# Substitutions in a minibinder against holo-[acyl-carrier-protein] synthase

This site on the Negativicutes holo-[acyl-carrier-protein] synthase asks a binder to cover nonpolar side chains and a glycine-rich loop while accommodating the arginines, lysine and acids around them. Greasy surfaces favor burial, but charged groups are costly to bury without a partner. All structures and changes in binding described here come from computation, not experiment.

Target sequence: MIIGTGIDIIEIDRIKAAIIRQSFVERVFTLSERQYCESRGLQKASSYAARFAGKEAIMKAFGTGLAGGSLQDIEIFLNDKGCPHVNLSGQFAALARELGVSSIHISLTHAREYAAAQAILWGGK

Starting binder, 74 residues: SREELERAIREFREFAEEYFNPSEKEFAEELASLARKYGGKLSKELIEELYRYAFENDLIFALEVFLDEMQPFQ

Predicted structure:
């Protein structure tokens, strides 16, 4: 059954301005996320923006915000087919176990000015 | 410190003004108010309240920008 859903949209230009600061990037994104996004050339900012939106969508799906955790505890990566997946650690992993989340489904998209993400927590308790 | 927190709030207010986002301007004023409530220092209790406010108001991105400005000073 659906345990929770979330959606988020963000302006790519706001992310583009923020990621100029390496401290912001290292604070928010995992090493794996940074390695992927930095490899994207002209799509660097949109790749970062989509992942930020994805982290927000996951938090909204849990309905708890960060509550002492970190945005790095929500890692978004692509599998070998290019499909986005989520790796949870820290308090979000503990909360997912508590709620009986068996799978997480995420979709990322962007256009010229915006990136968006949708998340669904699936399972049963 | 108090001076570092006040500088960071001022810098964030300028960031919000640059983007002309009403929600972020309002957040900048709430930052200042909450900082005074918690004695002008970036305590664990203040940070928790800021995250709660930001999550409830769709301002997590803005809060992460502000916290990045504070990172060298803790």

Each variant is built from the best design so far, called the parent, and compared with it. Substitutions always refer to the binder.

## The central contacts of helices 3 and 4

E64N+E69D is predicted to bind worse than the starting design. In the parent, binder E64 forms a salt bridge with target R27 and rests against V28 and L71, while binder E69 only grazes target R21. The variant cannot be placed reliably on the target. Asparagine is shorter and uncharged, so loss of the bridge is a plausible cause, although the two substitutions are not separated.

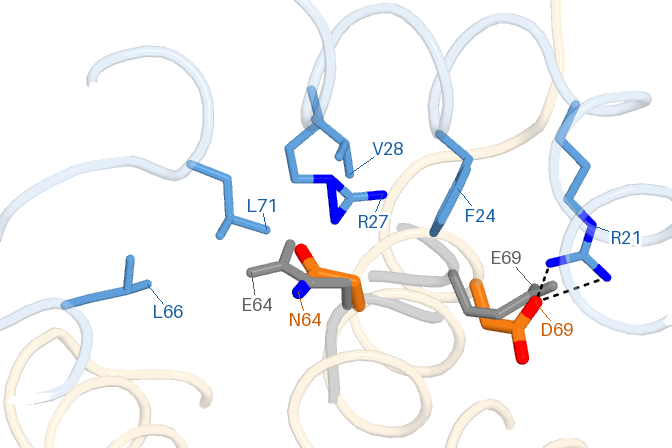
E64N+E69D near target R21, R27, V28 and L71, with old side chains in gray, new ones in orange and target residues in blue. These views use one predicted model apiece and draw its polar contacts as dashes; the text counts only contacts that most of the models share.

N21D+F61D also ranks lower. Binder N21 has little contact with target R14, but binder F61 fills a largely nonpolar pocket formed by target I10, R14, I15, A18, F24 and F52. No dependable complex emerges for the variant. Aspartate would leave much of that pocket empty and bring a charge into it.

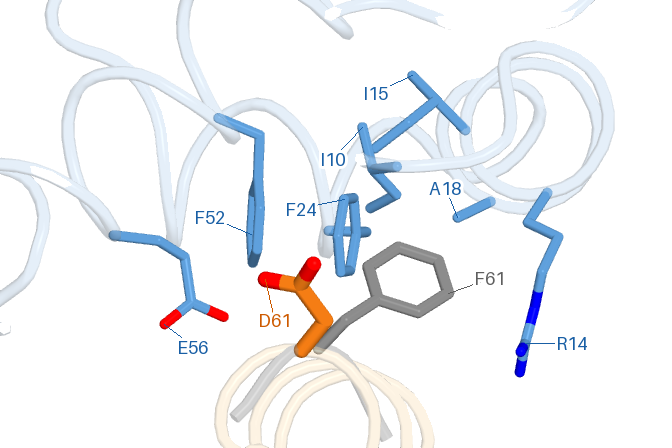
F61D, with the variant laid onto the parent's pose, among target I10, R14, I15, A18, F24 and F52.

F61E alone is expected to hurt, and its binding geometry is again uncertain. This variant isolates position 61. Even with target R14 nearby, a carboxylate apparently cannot replace the ring, probably because it sheds water at a cost and covers the nonpolar walls poorly.

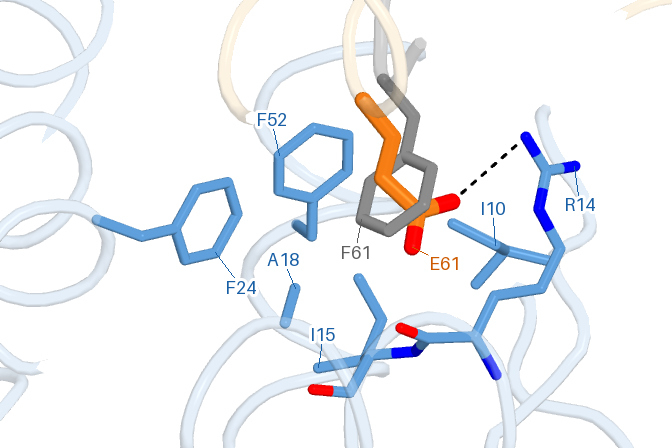
F61E beside target I10, R14, I15, A18, F24 and F52.

With F15I+F55R, the design is less likely to bind, by the model. Binder F15 only brushes target R14, whereas binder F55 lies across target M59, K60, G63, T64 and G65. The variant has no well-defined pose. Glycines expose backbone on which a flat ring can lie, and arginine may suit this patch poorly, especially beside K60, though F15I could contribute.

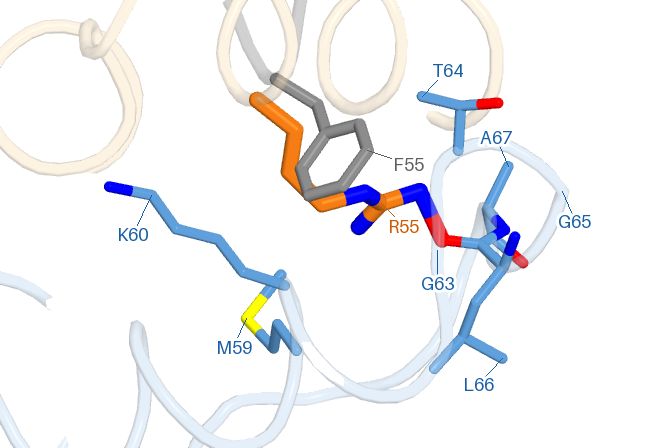
F55R near target M59, K60, G63, T64 and G65.

Y51L+F55L is predicted to impair binding. Binder Y51 normally hydrogen-bonds to target R27 and leans on L66, adjoining the patch under binder F55. The leucine variant yields no trustworthy placement. Both positions remain hydrophobic, which suggests that ring shape, the tyrosine hydroxyl or both matter here.

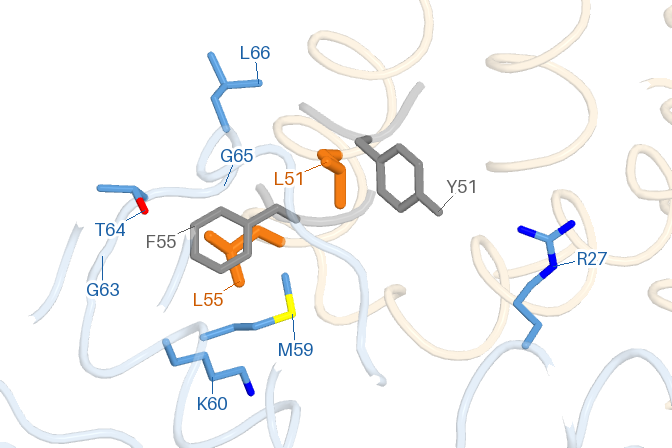
Y51L+F55L beside target R27, M59, K60 and the G63 to L66 segment.

Y51V+I60Y ranks lower as well, and its orientation on the target is unresolved. Valine cannot supply the hydrogen bond from binder Y51 to target R27. Tyrosine may also crowd the space where binder I60 meets target E56 and M59. Either could explain the result, and the starting design remains the parent.

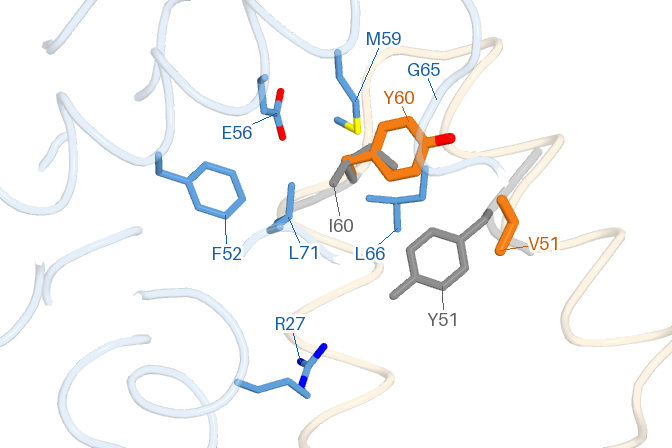
Y51V+I60Y near target R27, E56, M59 and L66.

## Helix 2 and the charged rim

E24D+F55H ranks about level with the parent and is not kept. Binder D24 preserves the salt bridge that E24 makes with target R14. Binder H55 retains target T64 and G65 but gives up M59, K60 and G63, while binder V65 gains contact with target F24. A smaller flat ring thus seems tolerable in this combination.

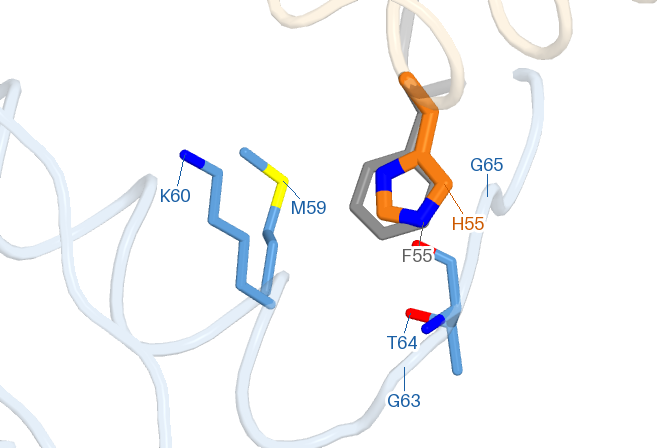
F55H beside target M59, K60, G63, T64 and G65.

E24D+E69R is predicted to bind far better and becomes the parent. Binder D24 again pairs with target R14, and binder Y19 gains packing against target A17. Binder R69 replaces a marginal contact with target R21 by a close approach of like charges, ordinarily unfavorable. These contacts do not readily explain so large a gain. E24D also appears in the preceding, neutral variant, which hints at E69R, but F55H could have masked a benefit there.

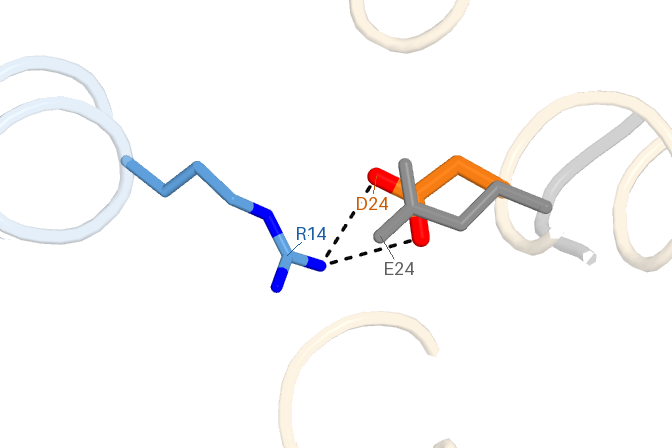
E24D beside target R14.

F55Y+D58E leaves predicted binding essentially unchanged and is set aside. Binder Y55 covers most of the former patch, losing target T64. Binder E58, like D58, bridges to target K60 while lying near the acidic D8 and E56, and binder F73 newly touches target R21. Both substitutions conserve the original chemistry, which may explain the even result.

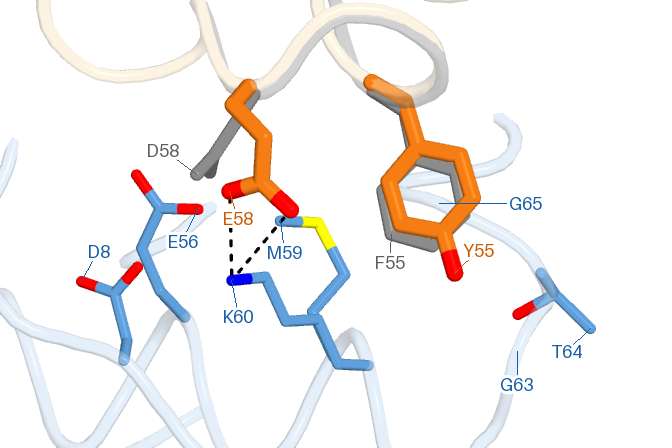
F55Y+D58E near target D8, E56, M59, K60 and the G63 to G65 segment.

S33G is expected neither to help nor to hurt, and the parent stays. Neither serine nor glycine at this helix 2 position makes lasting contact with the target. Glycine generally destabilizes helices, but no penalty is evident here.

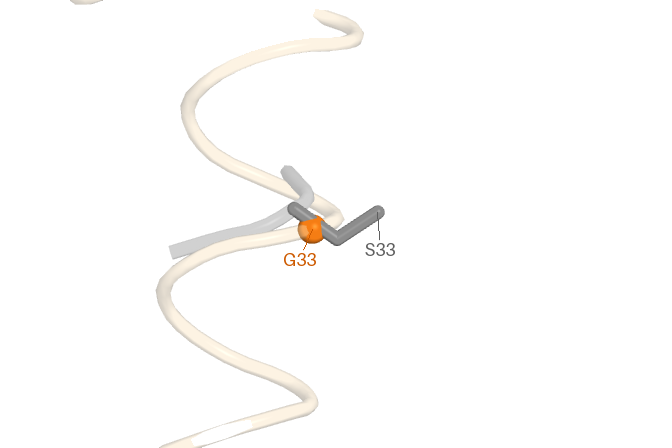
S33G, with no target residue close enough to be drawn.

For Y51Q+R69Q, the prediction is worse binding. Binder Q51 still meets target L66 but loses the hydrogen bond to R27. Binder Q69 removes the like-charge pairing with target R21 and scarcely reaches that residue. Every tested replacement of Y51 belongs to a lower-ranked variant, suggesting a role for tyrosine, although each comes with a second substitution.

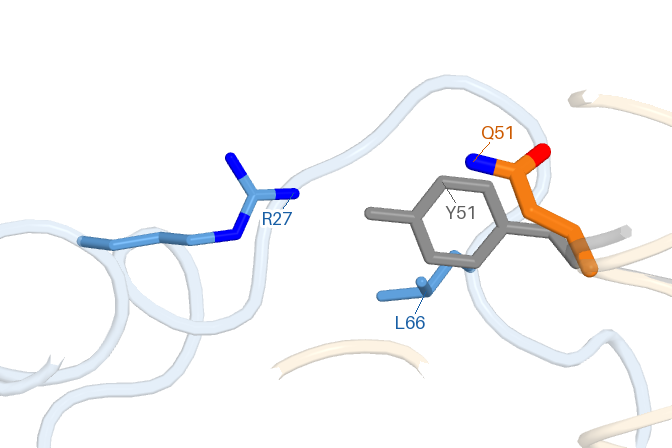
Y51Q beside target R27 and L66.

## The face of helix 4

N21R+F61Q ranks far lower. Binder R21 gains a salt bridge with target E11 and packs against the like-charged target R14. Binder Q61 hydrogen-bonds to R14 and still touches I15 and F52, but loses target I10, A18 and F24. Binder I60, E64 and D68 pick up contacts with target F52, F24 and R21, respectively. Consistent with the acidic replacements of F61, the likely reading is that new polar bonds cannot make up for a poorly filled pocket, though N21R may share responsibility.

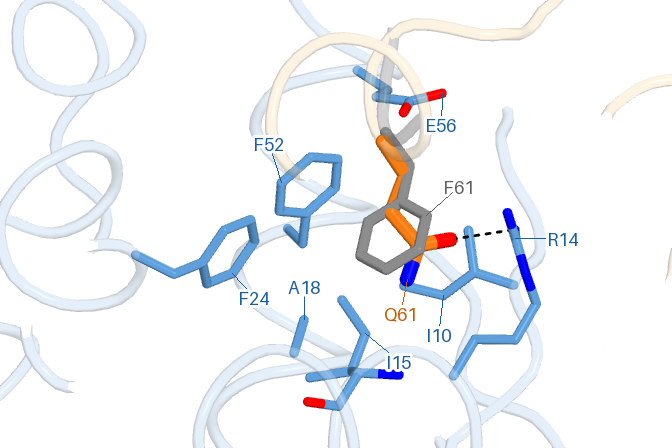
F61Q among target I10, R14, I15, A18, F24 and F52.

F55Y+D68R is predicted to bind much worse, and no reliable pose is found. In the parent, binder D68 forms a salt bridge with target R21, packs against S23 and F24, and hydrogen-bonds to S23 and the F24 backbone. Arginine reverses the charge and cannot accept those hydrogen bonds. Since F55Y is tolerated alongside D58E, D68R is the likelier cause.

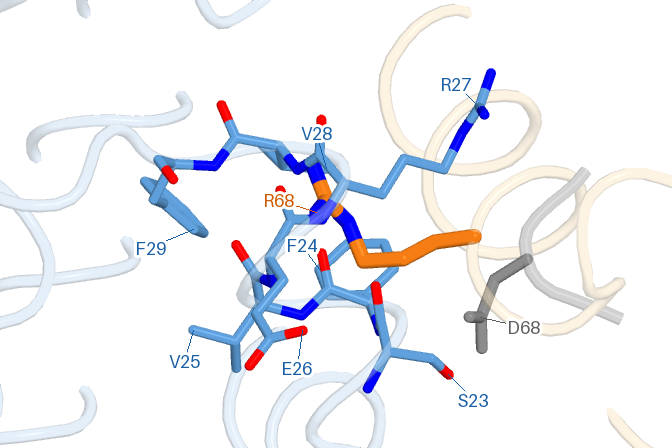
D68R, with the variant laid onto the parent's pose, near target S23, F24 and R27.

V65A+D68E is expected to hurt. Binder E68 keeps the bridge to target R21 and the hydrogen bond to S23, but loses the bond to the F24 backbone. Binder A65 gives up a faint contact with target A18, while binder N21 gains packing on target R14. Aspartate's shorter reach may fit position 68 better, although the smaller side chain at 65 could also matter.

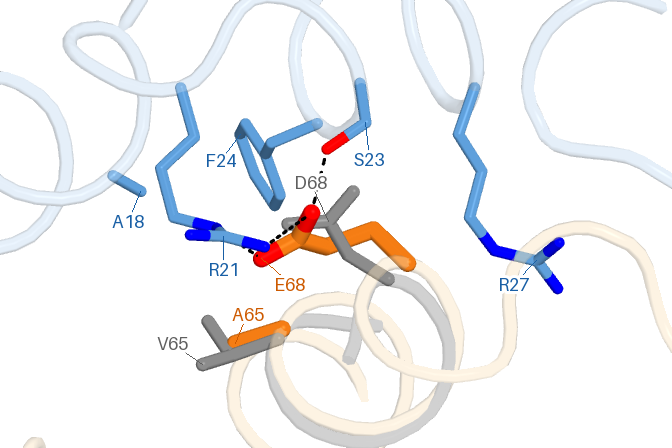
V65A+D68E near target A18, R21, S23 and F24.

## Helices 1 and 2

R13E is predicted to improve binding greatly and is carried forward. Neither side chain holds a steady contact with the target, yet binder F15 now packs on target A18, and binder Y19 packs on target R14 and gains a backbone hydrogen bond with it. The effect appears indirect. The charge reversal may reseat helix 1 or better complement the arginine-rich site.

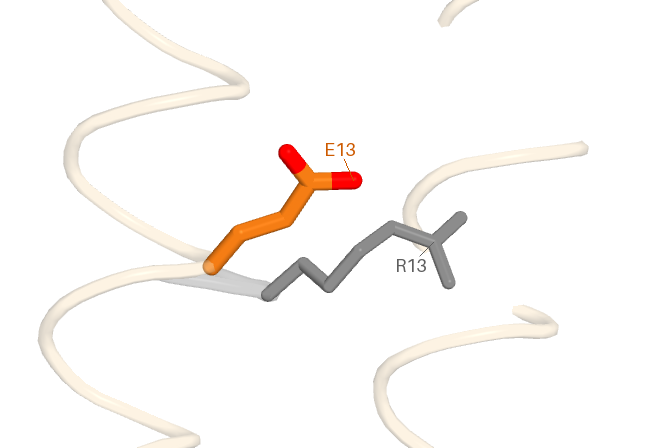
R13E, with no target residue close enough to be drawn.

D24E+A32V ranks higher and becomes the parent. Binder position 24 returns to glutamate and keeps its salt bridge with target R14. Neither alanine nor valine at binder position 32 steadily touches the target, and binder E64 loses contact with target V28. The contacts do not explain the gain, and neither substitution can be credited alone.

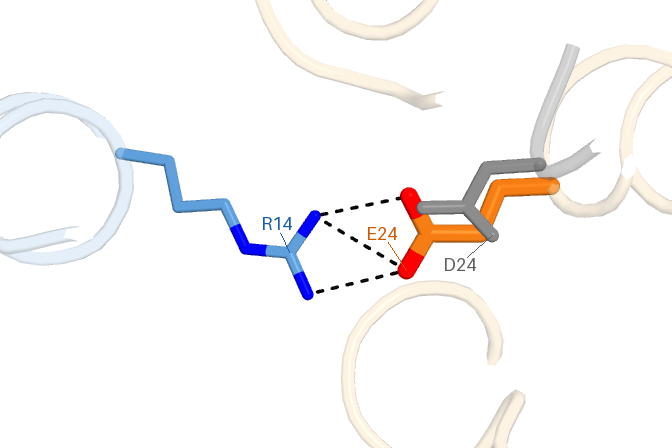
D24E beside target R14.

## What the site favors

The best design overall carries R13E, A32V and E69R. It ranks far higher than the start, and its interface is predicted with confidence.

Final binder: SREELERAIREFEEFAEEYFNPSEKEFAEELVSLARKYGGKLSKELIEELYRYAFENDLIFALEVFLDRMQPFQ

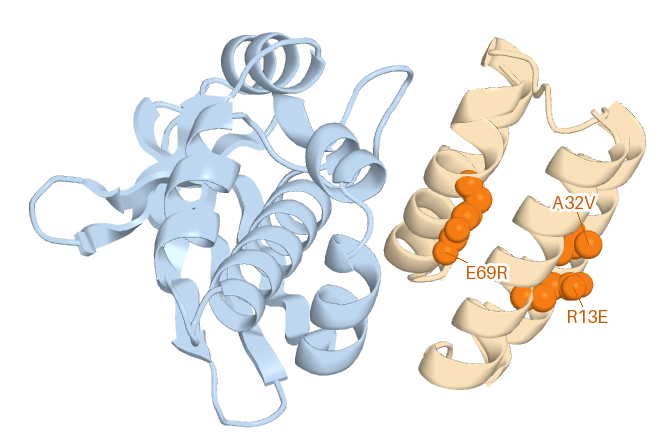
The whole final complex, with the target in pale blue, the binder in pale orange and side chains that differ from the start as orange spheres.

The predictions favor a nonpolar center, with binder F61 in the pocket lined by target I10, I15, A18, F24 and F52, and binder I60 against target M59. They favor a flat ring at position 55 over the glycine-rich loop and, less certainly, tyrosine at 51 to reach target R27 and L66.

Around this center, the favored designs pair acids with target arginines: either acid at binder position 24 for R14, glutamate at 64 for R27, and aspartate at 68 for R21 and the neighboring backbone. Either acid at 58 can pair with target K60. Glutamate at binder position 13 is favored without direct contact, while R69 and V32 are supported only in combination with other substitutions.

The predictions argue against charged or polar residues at 61 and, with less certainty, against losing the rings at 51 and 55, removing the charge at 64, or lengthening the acid or reversing its charge at 68.